The target is a DUF2249 domain-containing protein from Betaproteobacteria.

Target sequence: MNATTIDRIVVPTVPREQRHATIFARFDALAVGGAFEILNDHDPMPLYFQFDQLRAGQFTWDYLQRGPEEFLVRIGRTRAGAAAGAVENCGDDSTSGCACSGT

Starting minibinder: LLFSEKDYDRIFELLKEAAPKYLVFRRDEKEENEIIFMLMPKDLKDEDNGAALLFHKKGGYIEIERYGYEESEEMASILIRVAREVIESR

Co-folded model of the target and the binder:
Amino acid sequence: MNATTIDRIVVPTVPREQRHATIFARFDALAVGGAFEILNDHDPMPLYFQFDQLRAGQFTWDYLQRGPEEFLVRIGRTRAGAAAGAVENCGDDSTSGCACSGT
Amino acid sequence: LLFSEKDYDRIFELLKEAAPKYLVFRRDEKEENEIIFMLMPKDLKDEDNGAALLFHKKGGYIEIERYGYEESEEMASILIRVAREVIESR
């Protein structure tokens, strides 16, 4: 058996309304140092910004394949951080879109 | 089209003013020579909803990407309008 057993979510096979919750639940279940992959039919750019917003400093994002028809991204957990959080941190600013509440 | 860092900063500021109901992001992709501006709904419940404006530095061209369904058309319109305003003010 020459295949690595990699946890992979094939995003188009997940019902659209479940995709966000499925992906973030999988990330939150990772041990520090763990990783999983997502396979998508387009660049999952909105998801990257959601991780940057919701899990800043806690994740890695690496394109293993960057199109043109399949996008494979490895998402790793670099440290334990805040629990699965809401986005209210940016909402407290109330200016234009999120500039993120960090420092 | 040739854009400077001042143009990118201005686009980001204008997007924040023009899109108070959306989240506004900027990402510099050095490996791809791109600057990305993204609008997304504030509730972040849909992993694939938003619109992006991509500046390809080496080619000197702009690209618009739409994510999700009909909701992204408003976001794309805002991105296009702000980009045009900055281009025309130069």

All structures and binding outcomes here are computed predictions, not measurements.

Round 1 makes F25I and L44V in the binder. F25, on strand 1, lies against target F49, while loop residue L44 touches target Q50, Q53 and L54 and hydrogen-bonds through its backbone to target H20. The variant's predicted affinity decreases. It cannot be placed reliably on the target; perhaps the smaller side chains cover that helical surface less well.

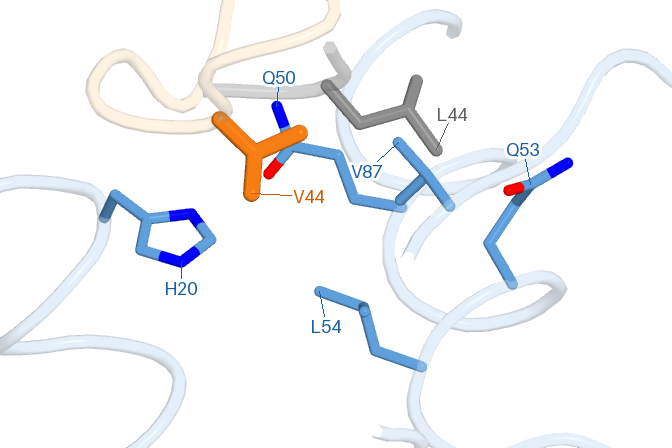
L44V near target H20, Q50, Q53 and L54, with the old side chain gray, the new one orange and target residues blue. Throughout, dashed lines are the polar contacts of just the one model drawn; the description keeps to bonds found in a majority of the models.

Round 2 combines K16T, F25Y and M38D. Binder K16 has no steady contact, F25 meets target F49, and M38, on strand 2, covers target M45, P46 and F49. The computed call is far worse. No dependable pose emerges, but my first suspect is D38, since burying a carboxylate against a hydrophobic patch is costly.

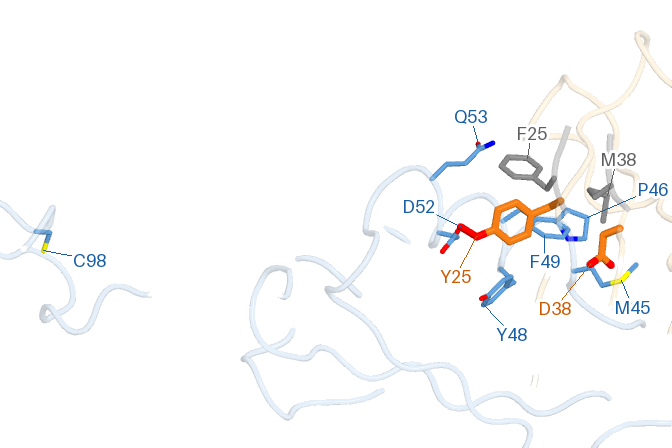
F25Y and M38D beside target M45, P46 and F49.

Round 3 tries I36V and A52Y. I36, on strand 2, rests against target M45 and F49, and A52, on strand 3, grazes that methionine. Applied to the running best, still the starting design, the pair is predicted to disfavor binding. The new contacts are uncertain; valine may leave a gap, or tyrosine may crowd the patch.

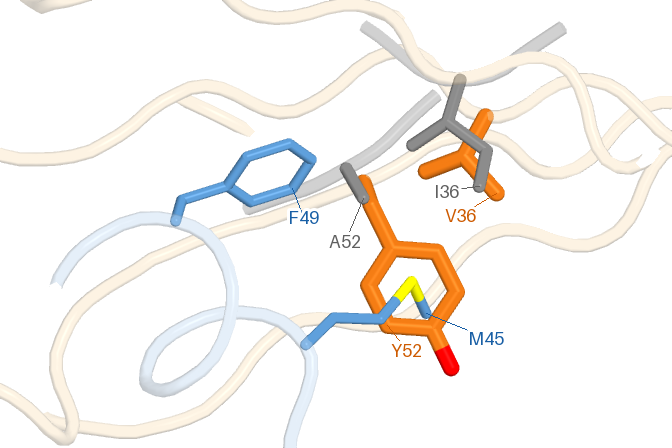
I36V and A52Y with target M45 and F49.

Round 4 pairs K16R, on helix 1, with Y67L on strand 4, where the tyrosine contacts target H42, M45 and P46. Taken alone, this variant may well bind less tightly than the running best, by prediction. Its placement is unresolved, though leucine plausibly lacks the broad, flat face these residues accommodate.

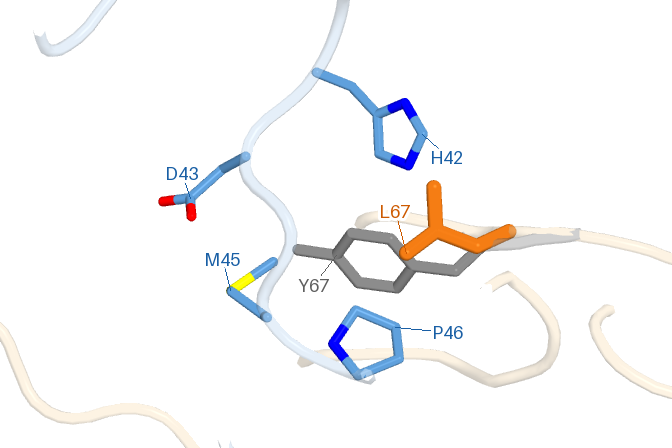
Y67L near target H42, M45 and P46.

Round 5 brings L15D and Y69F. Binder L15, on helix 1, makes no lasting target contact, and Y69, on helix 2, brushes target R16. This pair tends to worsen modelled binding. There are no trustworthy contacts to explain why, although aspartate in place of a helical leucine could destabilize the binder itself.

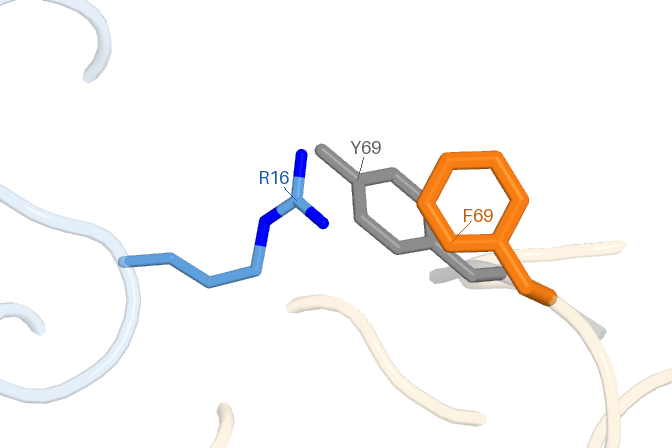
Y69F beside target R16.

Round 6 makes K16G, at a position without steady contacts, and Y67R, replacing the ring that meets target H42, M45 and P46. Here's what they do to this binder: they lower its predicted affinity. The pose is uncertain. Glycine may loosen helix 1, and a flexible, charged arginine may substitute poorly for the ring.

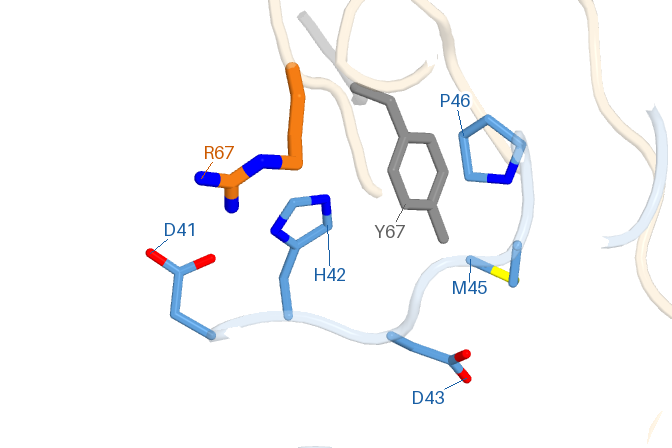
Y67R among target H42, D43, M45 and P46.

Round 7 introduces M40L and K45S. Binder M40, on strand 2, sits against target P46, F49 and Q50, while loop residue K45 just reaches target H20. Predicted affinity increases, and this becomes the running best. Both new residues keep the old partners, so the contacts don't explain the gain. Leucine may fill the same space with less flexibility to lose, but serine could also contribute.

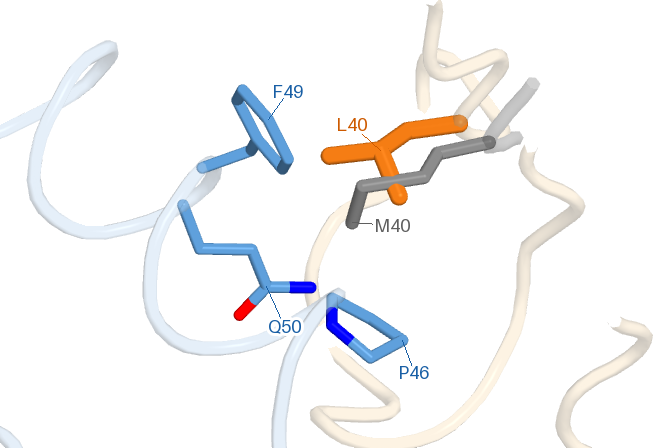
M40L with target P46, F49 and Q50.

Round 8 changes strand 1 with F25S and R27I. In the running best, F25 touches target F49 and Q53, and R27 lies along target Y48 and F49, hydrogen-bonding to the tyrosine. The prediction comes out far worse. S25 still meets target F49 and hydrogen-bonds to target Q53; I27 keeps both neighbors but loses the hydrogen bond. Binder I36 and M38 also lose target M45 and P46, respectively, suggesting that smaller side chains here loosen packing across the sheet.

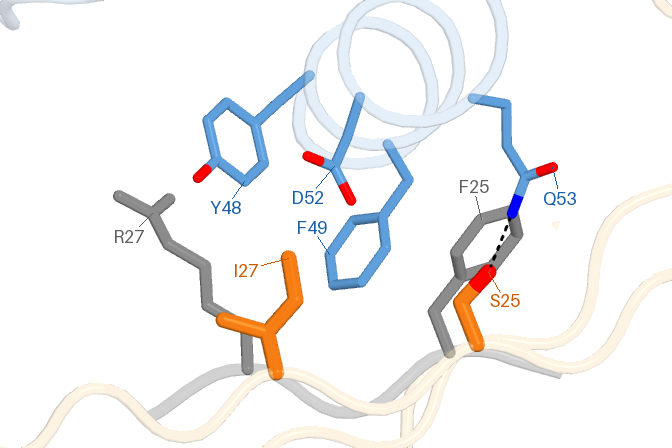
F25S and R27I facing target Y48, F49 and Q53.

Round 9 combines I36W, L44H and E47W. I36 contacts target M45 and F49, and L44 target H20, Q50, Q53 and L54. Loop residue E47 touches target R19 and H20 and shares a backbone hydrogen bond with target L47. Applied to the running best, the trio strongly disfavors modelled binding. W47 spreads across a surface including target V11, I23 and L47, but W36 loses target F49 and H44 loses target Q53. The pose shifts, and although binder D48 gains a salt bridge to target R19, hydrogen bonds from binder D46 to target Q50 and from D48 to target H42 disappear. The added bulk probably unseats the binder.

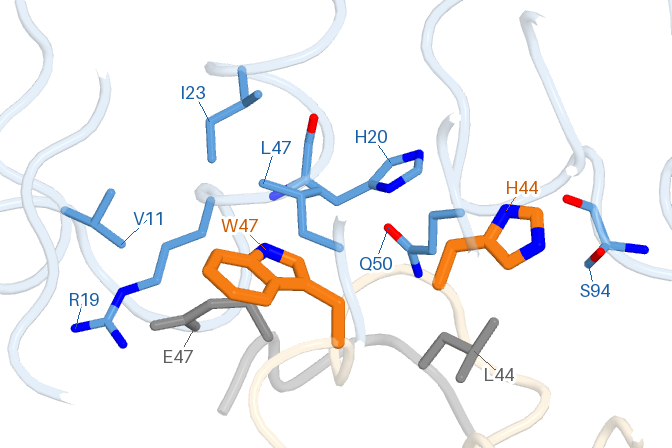
E47W and L44H near target V11, R19, H20, I23, L47 and Q50.

Round 10 makes L44F and S45D. L44 nestles against target Q50, Q53 and L54, with backbone hydrogen bonds to target H20 and Q50; S45 skims that histidine. On its own, this variant is expected to bind far less tightly than the running best. D45 still skims the histidine and F44 keeps the packing partners, but the backbone bonds go, and binder Y67 loses target M45. The larger ring may push the loop out of position.

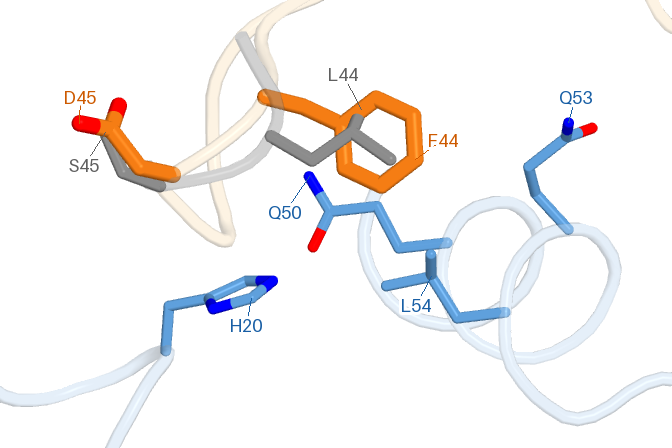
L44F and S45D beside target H20, Q50, Q53 and L54.

For round 11, consider D48S and Y67K. Loop residue D48 hydrogen-bonds to target H42, and Y67 covers target H42, M45 and P46. Together the mutations worsen predicted binding sharply. No reliable pose results, possibly because both partners of that histidine change at once.

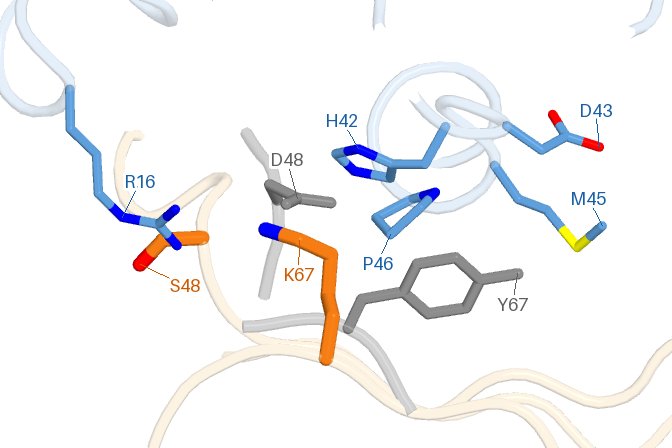
Y67K and D48S, laid onto the earlier design's pose, near target H42, M45 and P46.

Round 12 tries the reversion L40M with E47D. L40 contacts target P46, F49 and Q50, and E47 target R19, H20 and the backbone of target L47. The effect is to lower computed affinity. M40 keeps the same partners, while D47 trades the backbone bond for hydrogen bonds to target R16 and H20. Binder S45 settles against target H20, but L44 stops packing against target Q50. The result fits a preference for leucine at binder position 40, though the rearranged loop could equally be responsible.

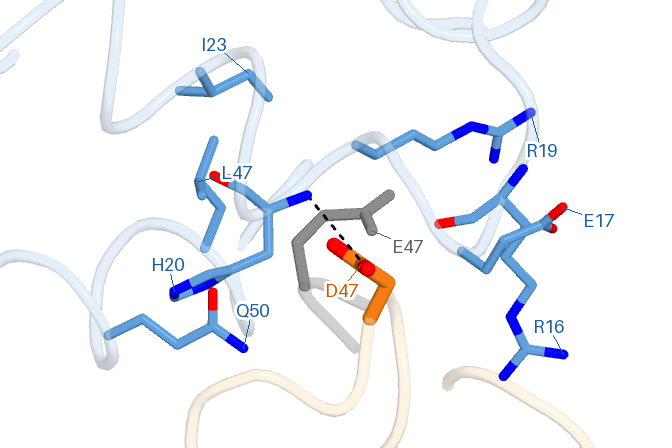
E47D among target R16, R19, H20 and L47.

Round 13 pairs A52R with Y67I. A52 lightly touches target M45, which Y67 contacts along with target H42 and P46. Predicted affinity decreases greatly. The complex is too uncertain to read, but arginine puts bulk and charge beside a hydrophobic patch, and isoleucine may, like the earlier replacements, fail to stand in for the ring.

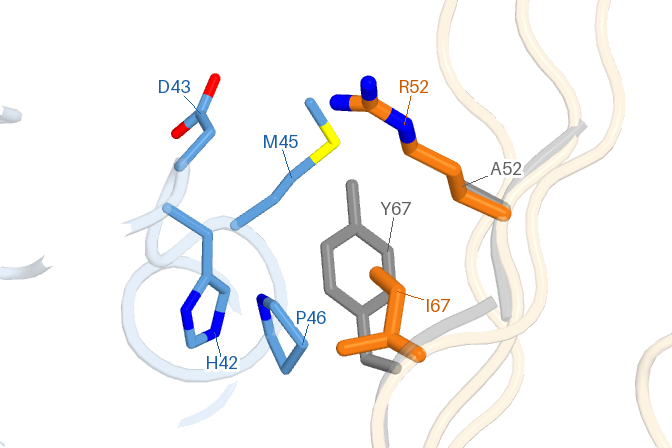
Y67I and A52R, laid onto the earlier design's pose, with target H42, M45 and P46.

Round 14 combines I36V, E47L and L54W. I36 meets target M45 and F49, E47 meets target R19, H20 and L47, and the binder's L54, on strand 3, grazes target M45. The computed verdict is far worse. Without a credible pose I can't assign blame. Trimming one sheet residue and enlarging another near that methionine echoes round 3, so E47L need not be the cause.

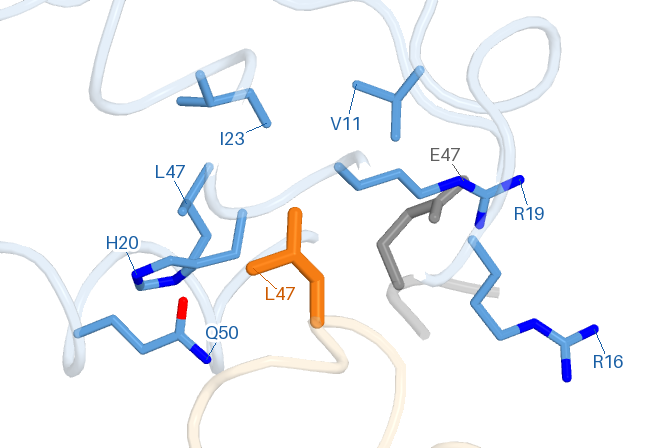
E47L near target R19, H20, I23 and L47.

Round 15 rewrites the loop with L44K, E47K and D48E. L44 engages target H20, Q50, Q53 and L54, E47 target R19, H20 and L47, and D48 target H42. Applied to the running best, the set is predicted to disfavor binding heavily. The binder finds no convincing placement. Lysines may be unwelcome near target R19 and the hydrophobic target L54, and glutamate may overshoot the histidine.

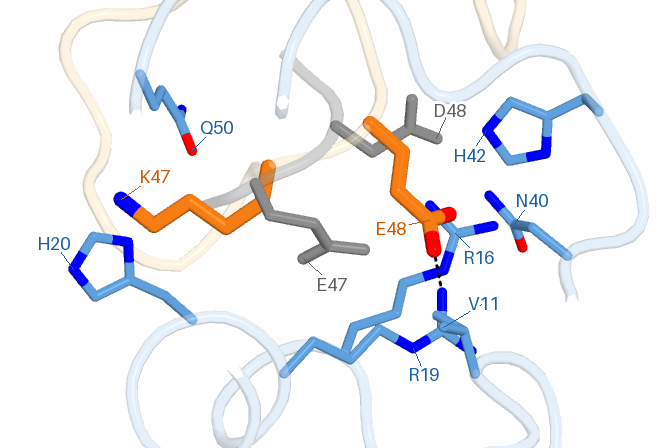
E47K and D48E with target R16, R19, H20 and H42.

Round 16 makes E32M and E47I. E32, in another loop, only brushes target R66; E47 lies against target R19 and H20 and bonds to the backbone of target L47. The prediction is that this variant may well bind more tightly than the running best, which it replaces. M32 now rests on target R66, and I47 on target R19, H20 and L47. Binder D48 gives up packing against target H42 but gains contact with target R16 and a salt bridge to target R19. Better nonpolar packing at either site, or that new charge pair, could explain the gain.

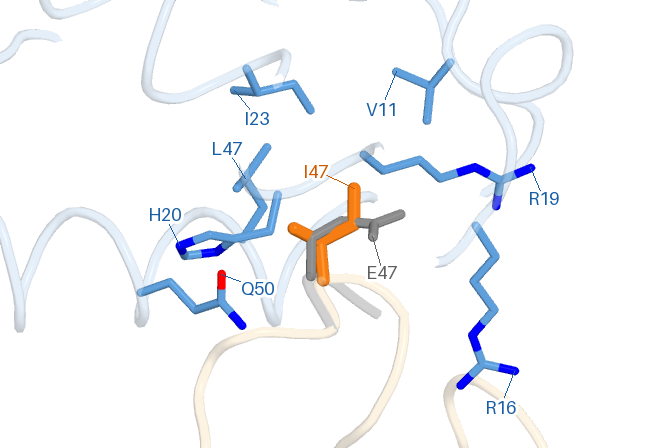
E47I beside target R16, R19, H20 and L47.

For round 17, consider R27H, E65R and E71K. R27 contacts target Y48 and F49, hydrogen-bonding to the former; E65, on strand 4, has no steady partner; and E71, on helix 2, forms a salt bridge with target R16. The combination improves predicted binding and is kept. H27 retains both aromatic neighbors without the hydrogen bond. R65 forms a salt bridge with target D43, as does binder E31 with target R66, while K71 and binder D48 lose touch with target R16. The new charge pairs plausibly outweigh the losses, though no mutation is isolated.

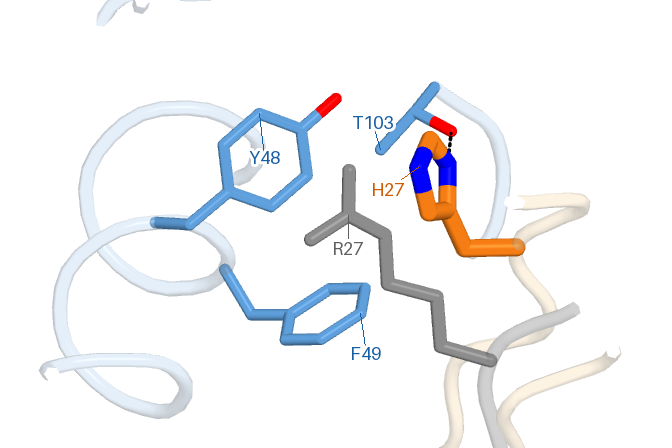
R27H beside target Y48 and F49.

The overall best is the round 17 design, which carries R27H, E32M, M40L, K45S, E47I, E65R and E71K. It has a confidently modelled interface and is predicted to bind far better than the start.

Final sequence: LLFSEKDYDRIFELLKEAAPKYLVFRHDEKEMNEIIFMLLPKDLSDIDNGAALLFHKKGGYIEIRRYGYEKSEEMASILIRVAREVIESR

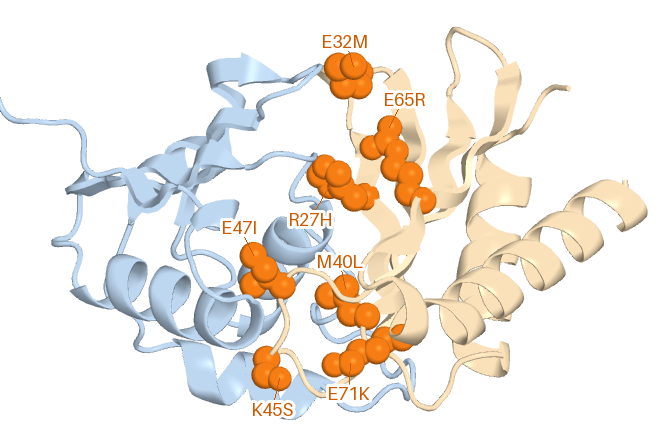
The whole final complex, with the target pale blue, the binder pale orange and side chains that differ from the start as orange spheres.

The predictions favor a binder sheet that covers target M45, P46 and F49 with closely fitted hydrophobic side chains: F25, I36, M38 and L40. Binder H27 extends that surface to target Y48, and Y67 lays an aromatic ring against target H42 and P46. Every variant replacing F25, I36, L44 or Y67 fares worse, though always alongside other mutations.

In the binder's loop, they favor medium aliphatic residues, L44 against target Q50, Q53 and L54 and I47 against target R19, H20 and L47, with the backbone hydrogen bonds of binder L44 and D46 intact. Around these, the best design matches charges: binder D46, D48 and E31 pair with target R16, R19 and R66, respectively, and binder R65 with target D43. D48 also hydrogen-bonds to target H42, and binder M32 adds packing against target R66. The changes to avoid, as far as combined mutations can show, are charge on the hydrophobic patch, smaller side chains at its center, bulky ones at binder positions 36, 52 and 54, and lysines or large rings at binder positions 44 and 47.